# Charge, backbone and shape at the surface of a tRNA-binding domain

A surface rich in lysine and arginine is awkward to bind. Its side chains are flexible and well hydrated, and a partner must repay the cost of displacing that water while fitting the nonpolar patches nearby. The tRNA-binding domain of methionine–tRNA ligase from Chromohalobacter salexigens poses this problem to an antibody Fv. Every structure and binding outcome described here is computed rather than measured.

Target sequence: DFAKLDLRIVRIAKAEYVEGAKKLLKLTLDLGGETRTVFSGIRAVYAPEALEGRLTVMVANLAPRKMRFGVSEGMVLAAGDKEGGIYLLSPDNGAEPGQRVS

Starting Fv: VH: EVQLVESGGGLVQPGGSLRLSCAASGFTLSKSDMNWVRQAPGKGLEWVGEIEPAVNGGTTHYAESVKGRFTISRDDSKNSLYLQMNSLKTEDTAVYYCAREKYYFVWGFWSSGAFDPWGQGTTVTVSS VL: DIVMTQTPLSLSVTPGQPASISCKSSQSNEYEEDLQDRNWVLQKPGQSPQRLIYEVSNRFSGVPDRFSGSGSGTDFTLKISRVEAEDVGVYYCMQDFLPVTFGQGTKLEIK

The predicted pose of the binder on its target:
Amino acid sequence: DFAKLDLRIVRIAKAEYVEGAKKLLKLTLDLGGETRTVFSGIRAVYAPEALEGRLTVMVANLAPRKMRFGVSEGMVLAAGDKEGGIYLLSPDNGAEPGQRVS
Amino acid sequence: EVQLVESGGGLVQPGGSLRLSCAASGFTLSKSDMNWVRQAPGKGLEWVGEIEPAVNGGTTHYAESVKGRFTISRDDSKNSLYLQMNSLKTEDTAVYYCAREKYYFVWGFWSSGAFDPWGQGTTVTVSS
Amino acid sequence: DIVMTQTPLSLSVTPGQPASISCKSSQSNEYEEDLQDRNWVLQKPGQSPQRLIYEVSNRFSGVPDRFSGSGSGTDFTLKISRVEAEDVGVYYCMQDFLPVTFGQGTKLEIK
Repeated sequence: DFAKLDLRIVRIAKAEYVEGAKKLLKLTLDLGGETRTVFSGIRAVYAPEALEGRLTVMVANLAPRKMRFGVSEGMVLAAGDKEGGIYLLSPDNGAEPGQRVS
Repeated sequence: EVQLVESGGGLVQPGGSLRLSCAASGFTLSKSDMNWVRQAPGKGLEWVGEIEPAVNGGTTHYAESVKGRFTISRDDSKNSLYLQMNSLKTEDTAVYYCAREKYYFVWGFWSSGAFDPWGQGTTVTVSS
Repeated sequence: DIVMTQTPLSLSVTPGQPASISCKSSQSNEYEEDLQDRNWVLQKPGQSPQRLIYEVSNRFSGVPDRFSGSGSGTDFTLKISRVEAEDVGVYYCMQDFLPVTFGQGTKLEIK
């Protein structure tokens, strides 16, 4: 079942606010040869400036989701806590965009 | 314990001004999306406006019915939220609640926001 | 603005019987996210509002399991499997895209 997920290291090349959506950021993700646009519910915790350039983990093989604000081409992984904290995952030093997580 | 306590309500004439306060305890107010919601006598809930967390620049948003007349602000040193109400109208008569919007992370990156907690409310009566 | 329309606006229920409240949003399904930002709020008599359900179907801590939410697209439902006296009050659906909007409220009473 885990092998069915395509988990990749990606770099957040751009992060933007979404007009009218107080929970979302629009992320442009670099997968090491292609890019994806993803809408992520992390706005309340992360400013765009704190995200740009960071490496994180995405699920790369989800069907695109049509949203009011555009098409979301995947999902970044995050952990949450019961107090409303939202935490992106980051790899150790040496990881590069496009690497598969297994 | 997380609490919100509103104060500053009262009787005011049309055209007058009033400032509501909301004292927060048990959490850092500037890290939360904070909302004002009102309820006219015998009516339902109506959102008034919000102020975003400091990390998002503290941007404010307002319902059209109050835009230009009401201003939301906060004082981080007092962990308090304010609603400045100017040019009051009789239709502004209501109980005013402050509420923290707490985001709950759910599968698929999406946060679901819900107002938790709500304060006890403070009553504003605009009458001549 | 997204209009939230509740039905019924008033509901009188015998204790132990089920209750169902519908909420319909004005937003078109073609562009709606697979969204979970629809919430239910209860205001008991003489009290400030309190949370019940977030993300359509998730109960907040302390909410009895006789409450359940469901729905997709523009149609959402709150169900109470066995109404109890403590369930009286006004139920609101809400959504939190700007501007935040609430349904008109559904007053639940015990007959």

Binder residues carry HC (heavy chain) or LC (light chain), and unprefixed residues belong to the target. Numbering is sequential along each chain, following no antibody scheme.

## The charged contacts and CDR-H2

Within the binder, HC P53Q, E101Q and S111K together decrease predicted affinity. In the starting design, HC Pro53 grazes Ala44, HC Glu101 forms a salt bridge with Lys22, and HC Ser111 hydrogen-bonds to the Gly41 backbone. The mutant cannot be placed reliably on the target. Removing an acid and adding a base may suit this site poorly, but no edit is isolated. The starting design remains the current lead.

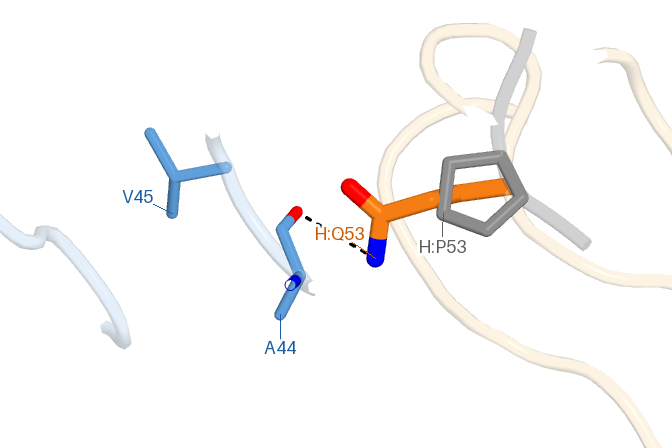
HC P53Q beside Ala44 and Val45, with the old side chain gray, the new one orange and target residues blue. These views use one predicted model apiece and draw its polar contacts as dashes; the description keeps to bonds found in a majority of the models.

Predicted binding after HC S112N is about the same. Serine and asparagine alike only brush Lys23, suggesting a peripheral position in CDR-H3. The edit is not kept.

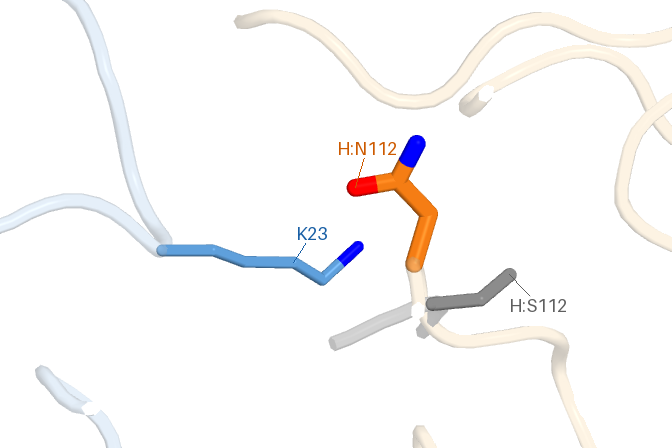
HC S112N beside Lys23.

Incorporating HC N56H is expected to boost affinity. In CDR-H2, the asparagine lies against Tyr17 and Arg43 and hydrogen-bonds to the Arg43 backbone. Histidine preserves these interactions, adds a hydrogen bond to Tyr17 and reaches Ala47, so its flat, polar ring probably supplies both fit and bonding. This mutant becomes the current lead.

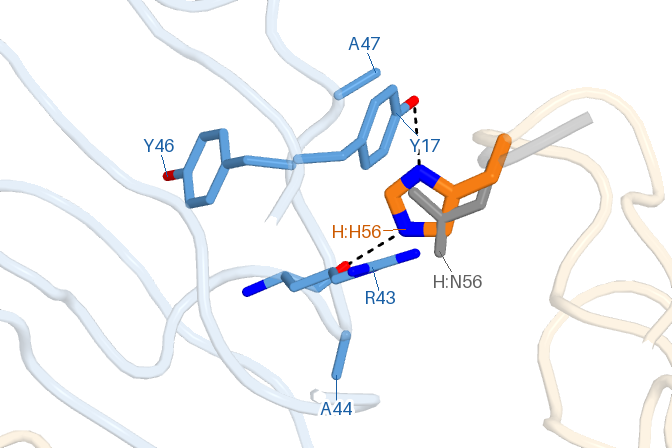
HC N56H among Tyr17, Arg43 and Ala47.

For HC E50R and S112W with LC E33Y and D96R, modelled binding is far lower. In the current lead, HC Glu50 pairs with Lys22 and LC Asp96 with Lys23, while LC Glu33 touches Leu24 and Met67 and HC Ser112 skims Lys23. Arginines facing lysines plausibly cause repulsion, though the new aromatic bulk could also interfere. The mutant yields no dependable bound structure and is discarded.

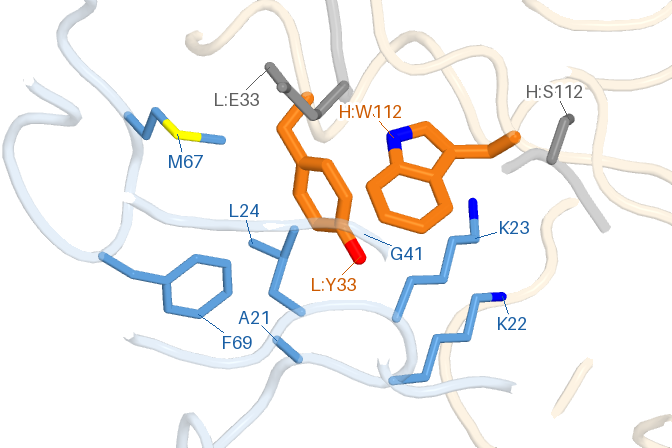
LC E33Y and HC S112W near Lys22, Lys23, Leu24 and Met67.

The HC E52Q edit does not appreciably alter predicted affinity. A salt bridge to Arg43 becomes a hydrogen bond, suggesting that a neutral polar partner suffices here. The current lead keeps its glutamate.

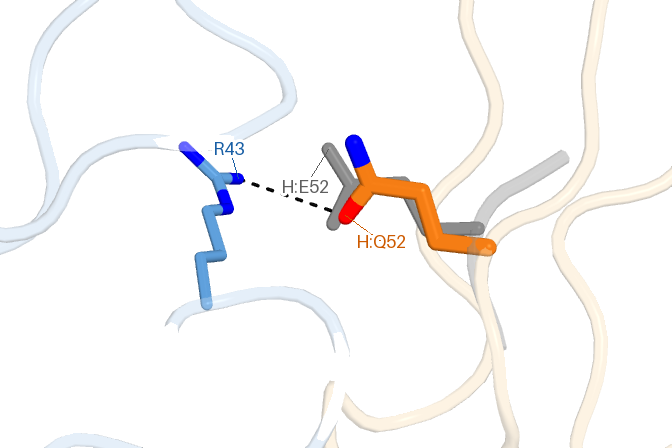
HC E52Q beside Arg43.

Binding after HC H56V, F109E and S111L with LC D96W is predicted to be weaker. HC Val56 trades histidine's hydrogen bonds for contact with Val45 and Tyr46. HC Leu111 loses the bond to Gly41, though its backbone bonds to Lys23, and LC Trp96 rests against Lys22 and Lys23 without the former salt bridge. HC Glu109 retains contact with Met75 and pairs with Arg65. The polar losses seem to outweigh the gains, and none of the edits is kept.

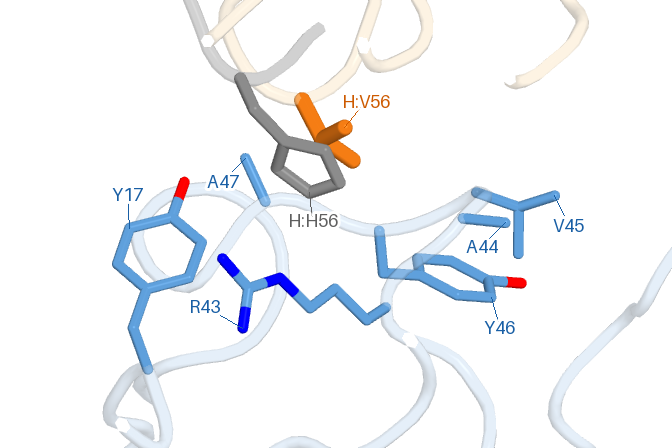
HC H56V near Tyr17, Arg43, Val45 and Tyr46.

Incorporating HC V55I is predicted to boost affinity. Valine scarcely reaches Val45 and Ala47, whereas isoleucine settles against Val45 and Tyr46. Its extra carbon probably closes a small nonpolar gap, and the edit joins the current lead.

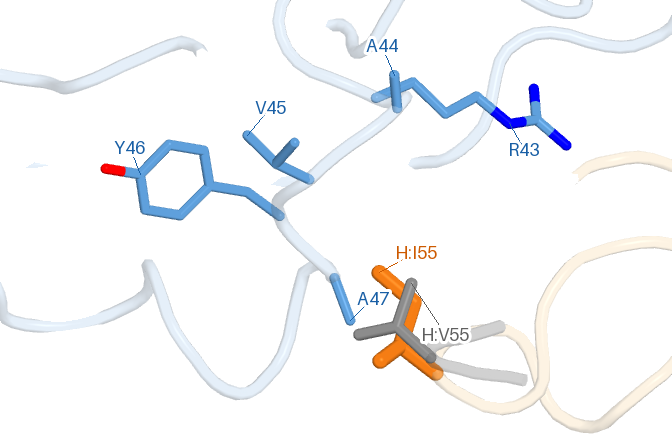
HC V55I beside Val45, Tyr46 and Ala47.

## The aromatic positions

For HC Y103V and F105W with LC Y31N and D34E, computed binding is roughly steady. HC Val103 keeps Ala44 but loses Lys23. HC Trp105 retains Ala78, Gly80 and Ile86, adding Gly41, Ile42 and a hydrogen bond to the Ala78 backbone. LC Asn31 gives up Met67 and Arg68, while LC Glu34 meets Met67. Gains and losses may cancel, and the current lead stands.

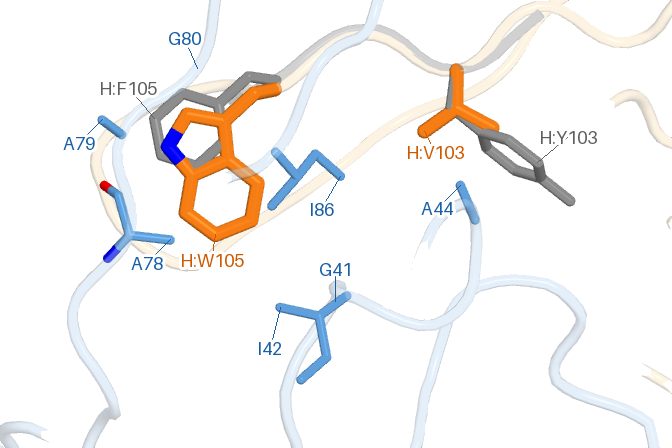
HC F105W and Y103V near Gly41, Ala44, Ala78 and Ile86.

The single edit HC H56L greatly decreases predicted affinity. Leucine still touches Arg43 and Ala47, but it loses Tyr17 and the hydrogen bond to the Arg43 backbone, and neighbouring HC Ile55 loses Tyr46. Nonpolar bulk apparently cannot replace the polar ring, so histidine stays.

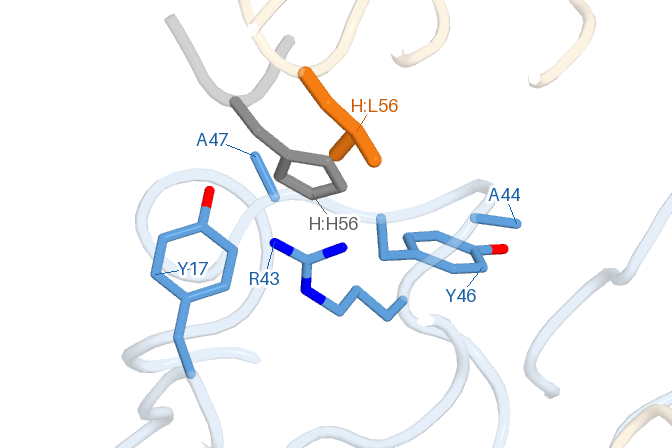
HC H56L among Tyr17, Arg43, Ala44 and Ala47.

Modelled binding after HC F109G is about the same. Phenylalanine's contacts with Arg65 and Met75 vanish, but the backbone-to-backbone hydrogen bond with Gly41 survives, and the HC Gly108 backbone now bonds to Arg65. The ring seems dispensable, although this mutant is not adopted.

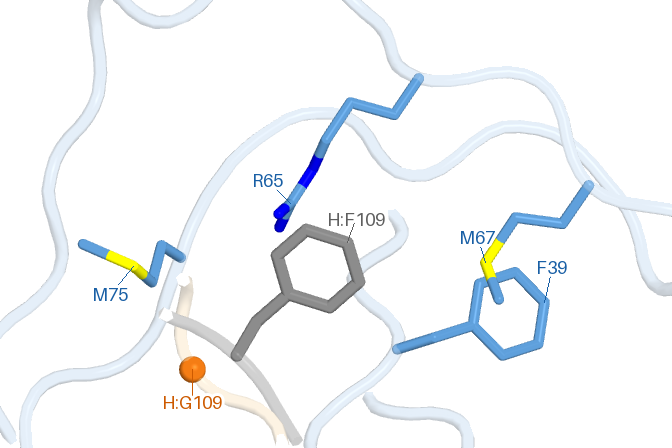
HC F109G near Phe39, Arg65 and Met75.

## CDR-L1 and CDR-H3 around Lys23

Incorporating HC D33W and F109G with LC L35E and F97G is expected to raise affinity. HC Trp33 lies along Lys22 and Arg43, where aspartate hardly reached Lys22. LC Glu35, replacing a leucine without stable contacts, hydrogen-bonds to the backbone of Lys22, Lys23 and Leu24. LC Gly97 relinquishes Ala21 and Phe69, and HC Gly109 again keeps its bond to Gly41. The new contacts may explain the gain, but no edit can be credited alone. All four enter the current lead.

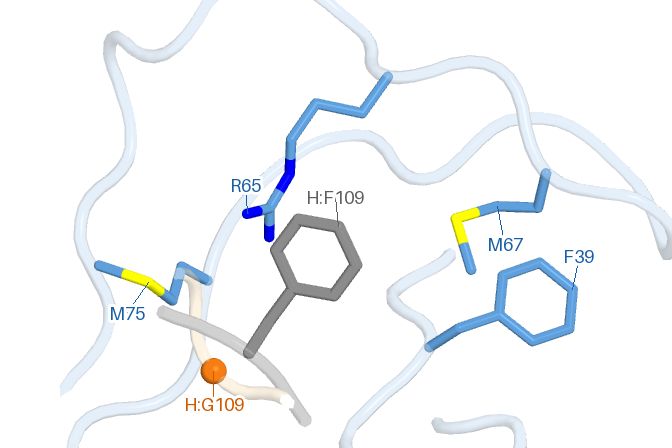
HC F109G in the combined mutant, near Arg65, Met67 and Met75.

For HC Y103F and F105L with LC D34G, predicted binding is higher. HC Phe103 adds Lys22 to tyrosine's contacts with Lys23 and Ala44, and HC Leu105 adds Ala79 and Gly80 to Ala78 and Ile86. LC Gly34 forfeits a salt bridge with Arg68. A closer nonpolar fit in CDR-H3 may outweigh that loss, or glycine may let CDR-L1 relax. The edits are carried forward together.

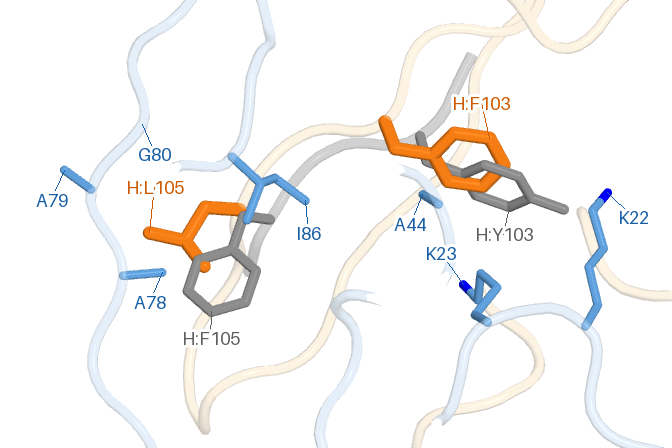
HC Y103F and F105L near Lys22, Ala44, Ala78 and Ile86.

The reversion LC E35L leaves predicted affinity essentially unaltered. Leucine loses glutamate's hydrogen bonds to the backbone from Lys22 to Leu24 and finds no lasting contact, so the local changes do not explain the result. New salt bridges, from LC Asp37 to Lys23 and HC Lys102 to Glu83, may compensate. The current lead retains LC Glu35.

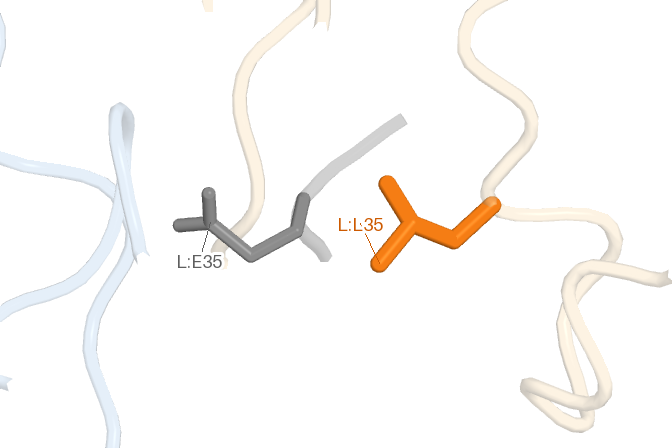
LC E35L, with the old binder laid onto the new pose and no target residue near enough to draw.

Binding after HC S111Y is computed to be weaker. Serine hydrogen-bonds to the Gly41 backbone and, through its own backbone, to Lys23. Tyrosine exchanges these bonds for contact with Gly41, Ile42 and Ile86, while HC Leu105 loses Ile86 and HC Phe103 loses Lys22. The ring probably crowds the loop, and the edit is dropped.

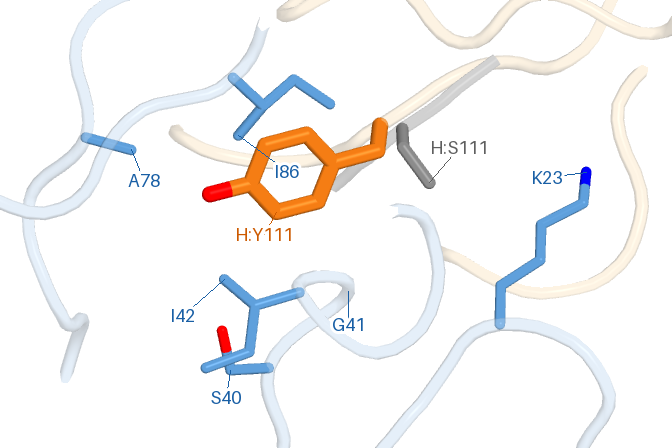
HC S111Y among Lys23, Gly41, Ile42 and Ile86.

Incorporating HC G109T is expected to leave affinity much as it is. Threonine keeps the main-chain bond with Gly41, touches Val76 and hydrogen-bonds to its backbone. These additions bring no evident benefit, again suggesting that this side chain matters little. Glycine stays.

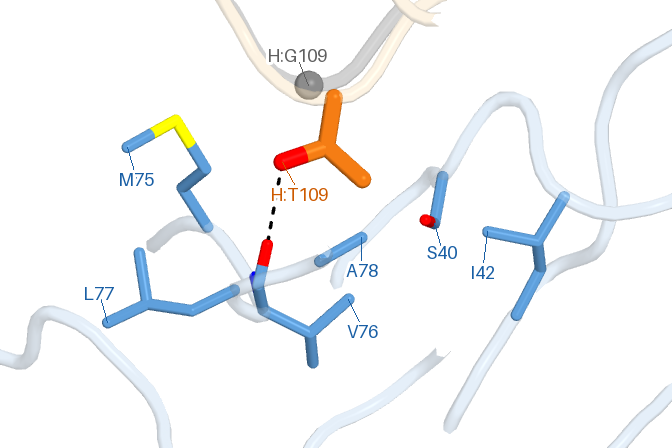
HC G109T near Met75, Val76 and Leu77.

## The interface as a whole

The best design carries HC D33W, V55I, N56H, Y103F, F105L and F109G with LC D34G, L35E and F97G. Its interface is modelled with confidence, and its predicted binding is far better than that of the starting Fv.

Final Fv: VH: EVQLVESGGGLVQPGGSLRLSCAASGFTLSKSWMNWVRQAPGKGLEWVGEIEPAIHGGTTHYAESVKGRFTISRDDSKNSLYLQMNSLKTEDTAVYYCAREKFYLVWGGWSSGAFDPWGQGTTVTVSS VL: DIVMTQTPLSLSVTPGQPASISCKSSQSNEYEEGEQDRNWVLQKPGQSPQRLIYEVSNRFSGVPDRFSGSGSGTDFTLKISRVEAEDVGVYYCMQDGLPVTFGQGTKLEIK

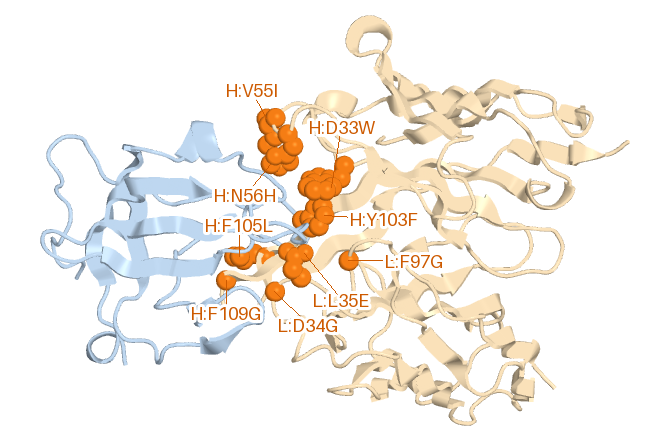
The final complex, with the target pale blue, the binder pale orange and side chains that differ from the start as orange spheres.

The predictions most clearly favor a hydrogen-bonding histidine at HC 56, facing Tyr17 and Arg43, an isoleucine at HC 55 against Val45 and Tyr46, and a small polar serine at HC 111 beside Gly41. Single edits support each choice. On the weaker evidence of combined edits, they favor acids at HC 50, HC 101 and LC 96 opposite Lys22 and Lys23, aromatic rings at HC 33 and HC 103, and leucine at HC 105 against Ala78 and Ile86.

HC 52, HC 109, HC 112 and LC 35 tolerate the single replacements tried, even where contacts are gained or lost. The changes to avoid, by these predictions, are an aliphatic residue at HC 56, a bulky one at HC 111 and, probably, loss or reversal of the charges that pair with the target's lysines.